# Side-chain changes in a minibinder against DhaM

The target was DhaM, the dihydroxyacetone kinase phosphoryl donor subunit from Macrococcus armenti.

Target sequence: MEILIVSHSEDVAKGTKVLLEQMAKDVVVKTTGGINGEIGTSIDDIIEMFDSVEGEAICFYDIGSSKMNIEMALEMNDYSNIHIAHYPVLEGAFLASVESILGKNTDEIFESLAQNFKEKIK

Starting binder: GRSPEEEEMLRLIAVLGRFARMIMRRMPEIEARLEEMSDEEIREILRGFREEFLRENPGQSERLRRLVDLFARALARRLIELAERRRAARQ

All structures and effects on binding described here came from computational predictions, and none was measured.

## 1. Glu6→Leu

With Glu6→Leu, the binder was predicted to bind the target less tightly. Glu6, in the binder's first helix, had rested against the target's Ser9 and hydrogen-bonded to it, despite lying near the like-charged Asp11. Leucine only grazed the target's Val12 and Ile39. Losing the hydrogen bond probably cost more than removing the charge repulsion gained.

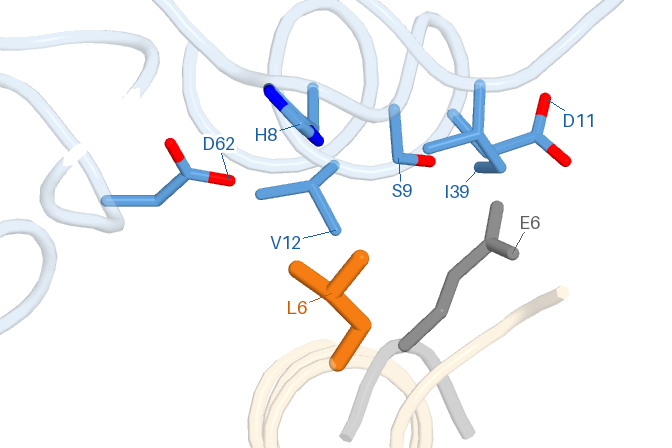
Glu6→Leu near the target's Ser9, Asp11, Val12 and Ile39, with the old side chain gray, the new one orange and target residues blue. The close-ups each come from a single predicted structure, whose polar contacts are dashed; the text counts only contacts that most of the models share.

## 2. Ile23→Val

In the presence of Ile23→Val, predicted binding appeared unaffected. Ile23, further along the first helix, had only brushed the target's Met23, and the shorter valine made no consistent contact. Such a marginal interaction apparently contributed little, and the starting design remained the running best.

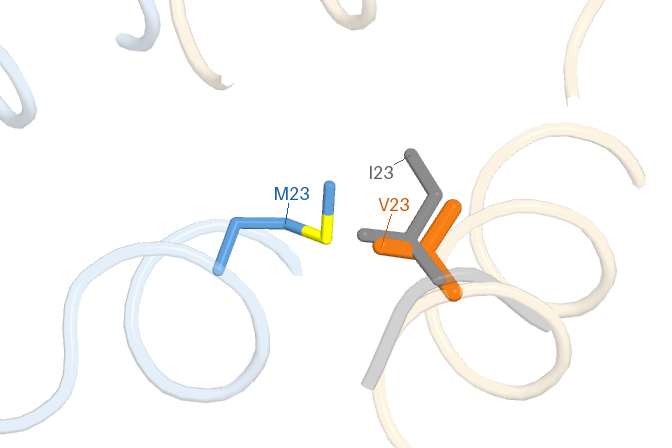
The binder's Ile23→Val beside the target's Met23.

## 3. Leu82→Thr

Compared with the running best, the variant carrying Leu82→Thr showed essentially no change in computed affinity. Neither side chain at this position in the binder's third helix engaged the target steadily, which may explain why a smaller, more polar residue was tolerated. Leucine stayed.

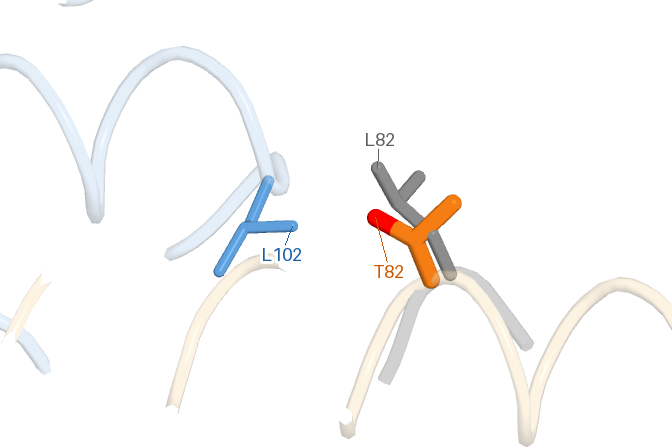
Leu82→Thr with the target's Leu102.

## 4. Leu67→Arg

Leu67→Arg, in the third helix, strongly disfavored binding in the model. Leucine had nestled against the target's Leu90 and Glu91. Arginine formed a salt bridge with Glu91 but gave up that packing, and the binder's Arg63 lost its own bridge to the same glutamate. The change thus seems to have sacrificed a hydrophobic contact merely to replace one ion pair with another.

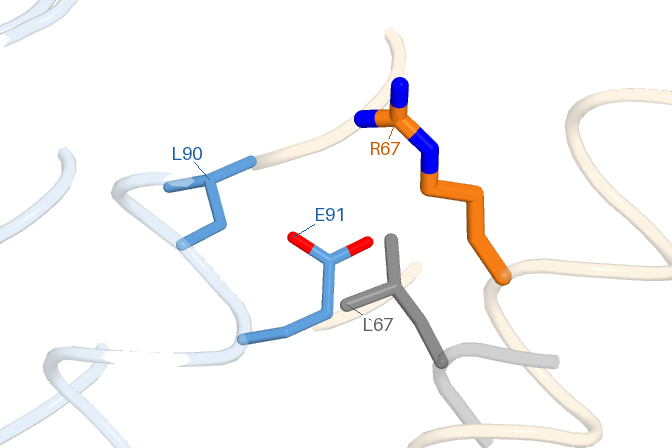
Leu67→Arg next to the target's Leu90 and Glu91.

## 5. Leu70→Phe

With Leu70→Phe, the binder was expected to bind more tightly. From the third helix, leucine had packed only against the target's Glu91. Phenylalanine kept that contact and also reached Leu95, Asn116 and Phe117. The broad ring probably covered more of this partly hydrophobic patch, outweighing the loss of a salt bridge between the binder's Arg77 and the target's Glu99. This variant became the running best.

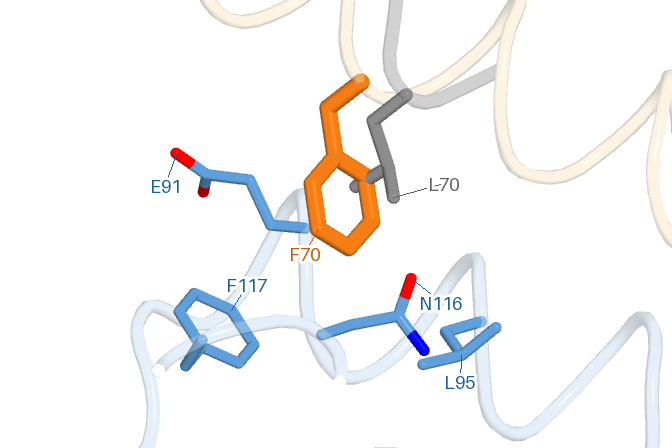
Leu70→Phe among the target's Glu91, Leu95, Asn116 and Phe117.

## 6. Arg78→Ile

In the presence of Arg78→Ile, modelled binding appeared much the same. Arg78, in the third helix, had lain against the target's Val98, Ile101 and Leu102 without forming a salt bridge. Isoleucine kept Val98 and Leu102 and exchanged Ile101 for Glu99. A branched hydrophobic residue apparently offered no advantage here, and it was not kept.

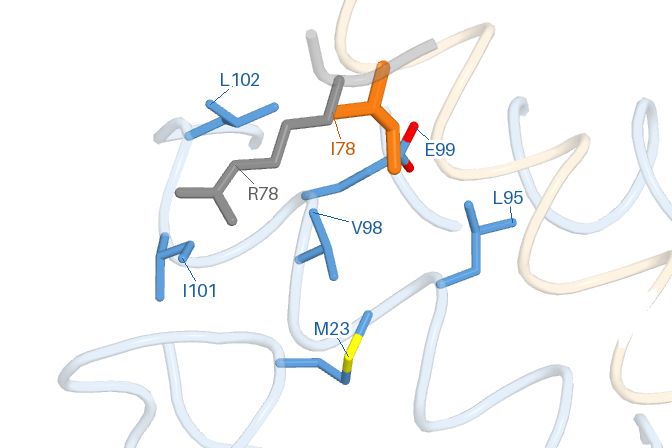
Arg78→Ile facing the target's Val98, Glu99, Ile101 and Leu102.

## 7. Arg78→Ala

Relative to the running best, the binder carrying Arg78→Ala showed a predicted gain in affinity. Alanine made only glancing contact with the target's Val98 and Leu102, where arginine had packed against both and Ile101, so the contacts alone did not explain the gain. Since isoleucine had also removed the charge without helping, small size may have mattered, perhaps by letting the helix settle more comfortably. Ala78 joined Phe70 in the running best.

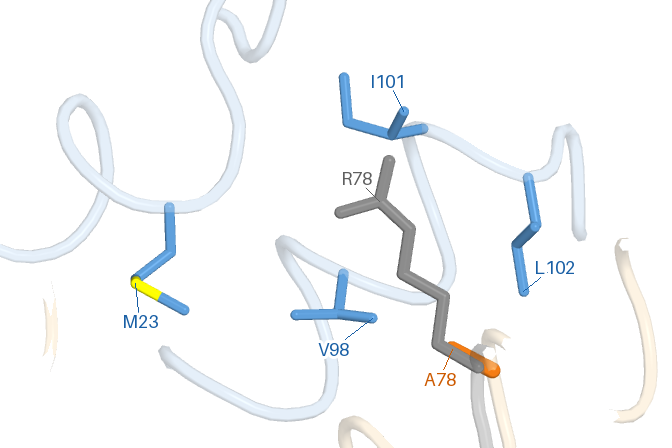
Arg78→Ala opposite the target's Val98, Ile101 and Leu102.

## 8. Phe70→Met

Phe70→Met disfavored binding in the prediction. Methionine retained contact with the target's Glu91 but lost Leu95, Asn116 and Phe117, leaving the same footprint as the original leucine. With both nonaromatic side chains falling short, the ring's shape seemed to matter beyond simple hydrophobicity. Phe70 stayed.

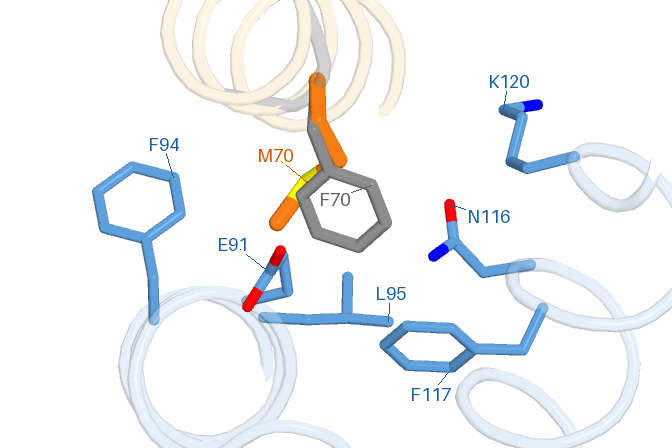
Phe70→Met near the target's Glu91, Leu95, Asn116 and Phe117.

## 9. Gly17→Thr

With Gly17→Thr, the binder was predicted to bind about as tightly as before. Gly17, in the first helix, had skimmed the target's Leu19 and Gln22. Threonine packed against Gln22, as did the binder's Ala20 and Arg21, and Arg21 also hydrogen-bonded to it. These additions brought no clear benefit, possibly because a polar glutamine is about as well served by water. The change was not adopted.

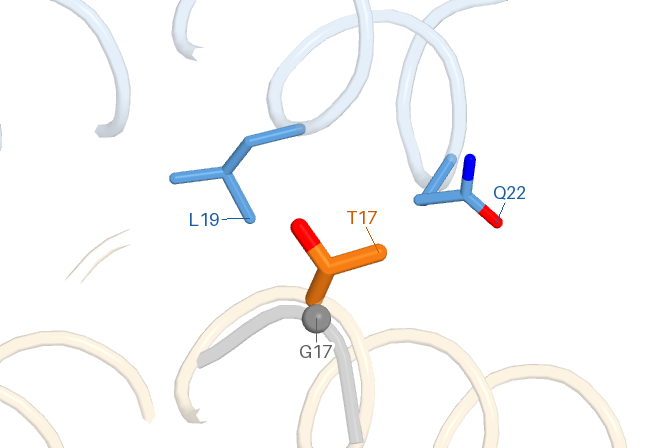
Gly17→Thr beside the target's Leu19 and Gln22.

## 10. Arg85→Glu

In the presence of Arg85→Glu, computed binding appeared unaffected. Arg85, late in the third helix, had leaned on the target's Leu102 and hydrogen-bonded to its backbone. Glutamate kept only a faint contact with that leucine. Tolerance of both the lost bond and the reversed charge suggested that this edge of the interface carried little weight. Arginine was retained.

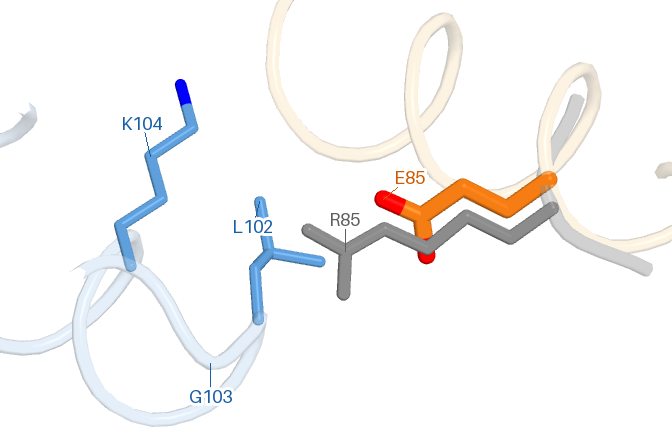
Arg85→Glu near the target's Leu102, Gly103 and Lys104.

## 11. Arg77→Thr

Against the running best, the variant carrying Arg77→Thr showed no real change in predicted affinity. By this stage the binder's Arg77 was hydrogen-bonding to the target's Asn116, whereas threonine made no lasting contact. The bond may have been worth little because holding a long, flexible side chain in place has its own cost. The running best stood.

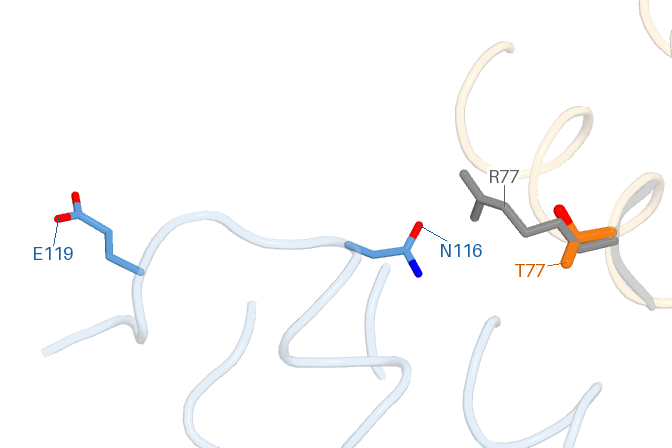
Arg77→Thr with the target's Asn116 and Glu119.

## 12. Leu75→Ala

Leu75→Ala, in the third helix, had a roughly neutral influence on modelled binding. Leucine had packed against the target's Met23, Phe94 and Val98, while alanine just grazed Phe94. The contacts did not explain why so much hydrophobic packing could be spared. Leu75 remained in place.

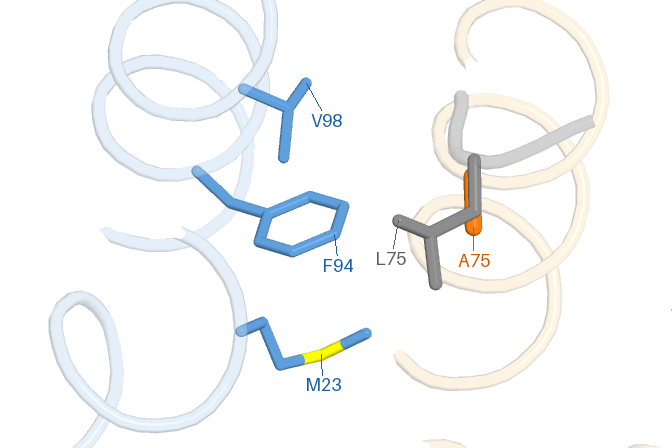
Leu75→Ala facing the target's Met23, Phe94 and Val98.

## 13. Phe71→Leu

With Phe71→Leu, the binder was computed to bind less tightly. From the third helix, Phe71 had spanned the target's Leu19 and Phe94. Leucine reached only Phe94, and the binder's Ala74 and Leu75 both lost their packing against that residue. The ring probably filled this hydrophobic site and helped seat the next turn of the helix, so that shrinking it had effects beyond its own contacts.

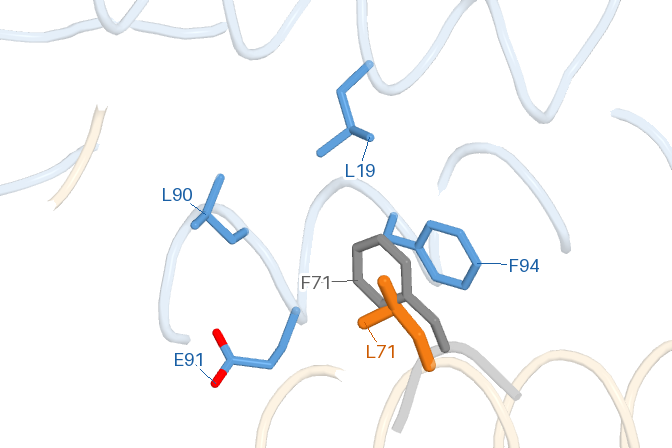
Phe71→Leu near the target's Leu19 and Phe94.

## 14. Leu10→Met

In the presence of Leu10→Met, predicted binding appeared unchanged. Methionine lay against the target's Asp11 and Val12, just as leucine had. Nearby in the first helix, the binder's Glu6 gained contact with the target's Ile39 and was no longer close to Asp11, without a net benefit. Either hydrophobic side chain seemed adequate, and leucine stayed.

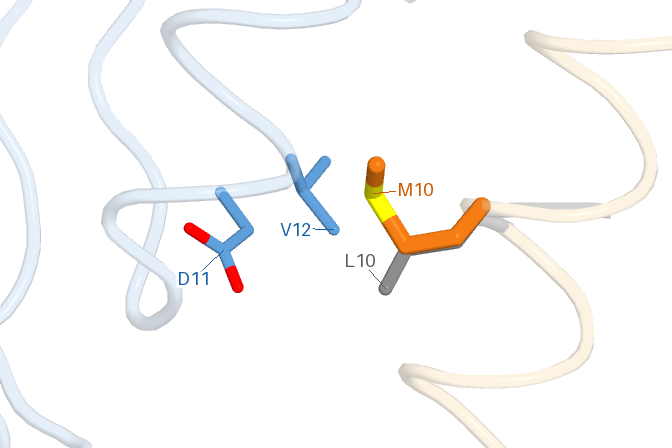
Leu10→Met against the target's Asp11 and Val12.

## 15. Arg21→Tyr

Compared with the running best, the binder carrying Arg21→Tyr showed about the same expected affinity. Both side chains at this first-helix position only brushed the target's Gln22. The binder's Gly17 gained a backbone hydrogen bond to that glutamine, and Ala20 packed against it. As with Gly17→Thr, extra contact with Gln22 seemed to add little, and the change was left out.

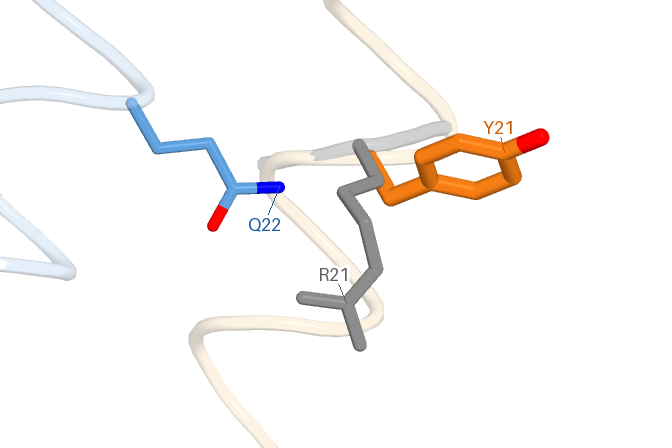
Arg21→Tyr beside the target's Gln22.

## 16. Glu6→Asp

Glu6→Asp had a neutral influence on predicted binding. The shorter acid moved its hydrogen bond and packing from the target's Ser9 to His8, and no longer sat close to Asp11. Set beside the poorer leucine variant, this suggested that the position needed a polar partner for this part of the target, with some freedom in which residue it met. Glu6 was kept.

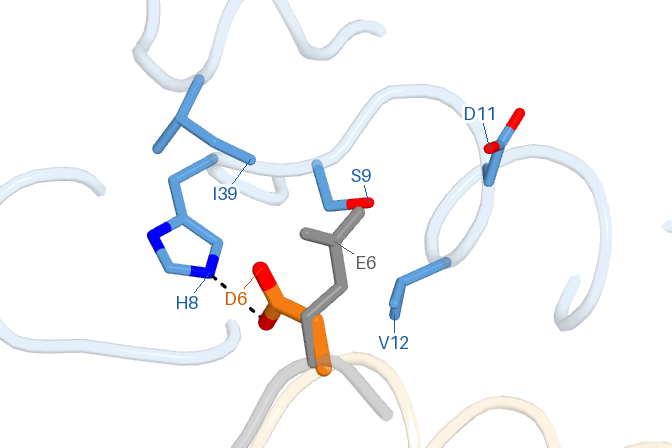
Glu6→Asp near the target's His8, Ser9 and Asp11.

## 17. Leu16→Tyr

With Leu16→Tyr, the binder was predicted to bind far less tightly. Leu16, in the first helix, had rested on the target's Leu19. Tyrosine kept that contact and added Leu90, but the third helix's contacts were rearranged. The binder's Phe71 shifted from the target's Leu19 to Met23, and Leu75 lost the target's Met23 and Phe94. The bulky, hydroxyl-bearing ring probably crowded a hydrophobic center that was already well filled.

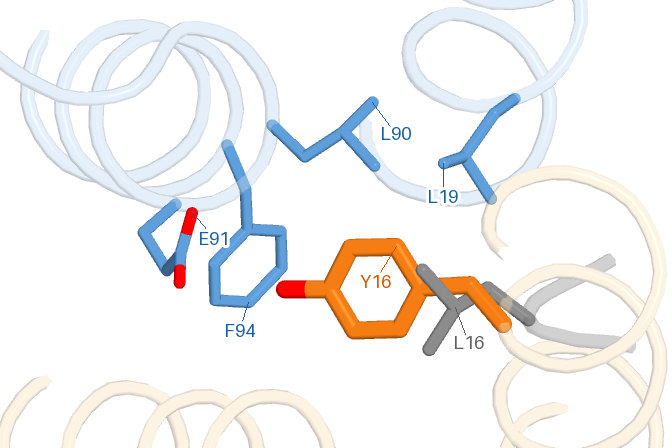
Leu16→Tyr among the target's Leu19, Leu90, Glu91 and Phe94.

## 18. Arg2→Lys

In the presence of Arg2→Lys, modelled binding appeared unaffected. From the binder's N-terminal loop, lysine formed the same salt bridge with the target's Asp11 that arginine had. Either positive side chain seemed to serve, and the running best kept Arg2.

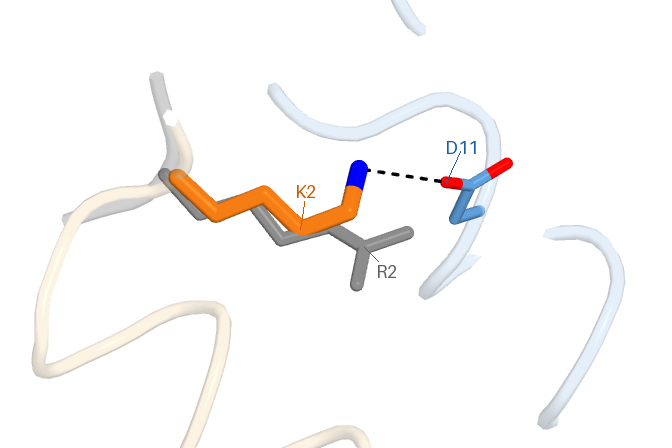
Arg2→Lys with the target's Asp11.

## What this target wants from a binder

The best design overall carried Leu70→Phe and Arg78→Ala. It was predicted to bind better than the starting binder, and its interface was modelled with confidence.

Final binder: GRSPEEEEMLRLIAVLGRFARMIMRRMPEIEARLEEMSDEEIREILRGFREEFLRENPGQSERLRRLVDFFARALARALIELAERRRAARQ

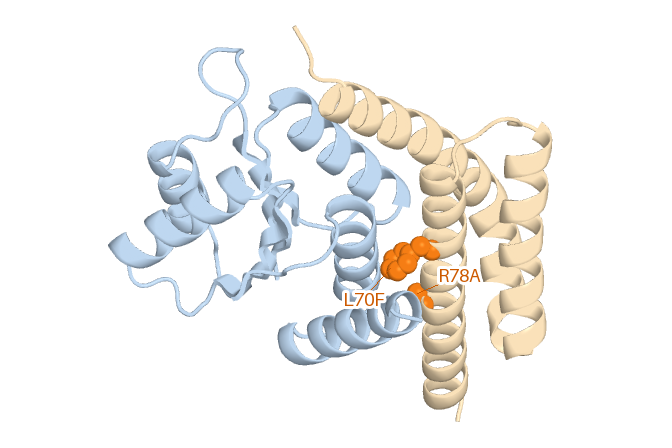
The final complex, with the target pale blue, the binder pale orange and the side chains that differ from the start as orange spheres.

The predictions favored a closely fitted hydrophobic center over the target's Leu19, Leu90 and Phe94. On the binder, that meant leucine at 16 and 67 and phenylalanine at 71, with a second phenylalanine at 70 reaching the target's Leu95, Asn116 and Phe117. The binder's Met9, Leu12 and Ile13 also contacted Leu90, although they were never varied. At binder position 78, opposite the target's Val98 and Leu102, a small alanine was preferred to arginine or isoleucine.

Toward the edges, the predictions favored a hydrogen-bonding acid at binder position 6 and accepted either arginine or lysine at 2. Positions 10, 17, 21, 23, 75, 77, 82 and 85 each tolerated the substitution tried, and more contact with the target's Gln22 brought no clear gain.

Above all, the predictions argued against a bulky ring at binder position 16 and a charged side chain such as arginine at 67. They also disfavored replacing the rings at 70 and 71 with slimmer chains, or giving up the polar contact at 6 for leucine.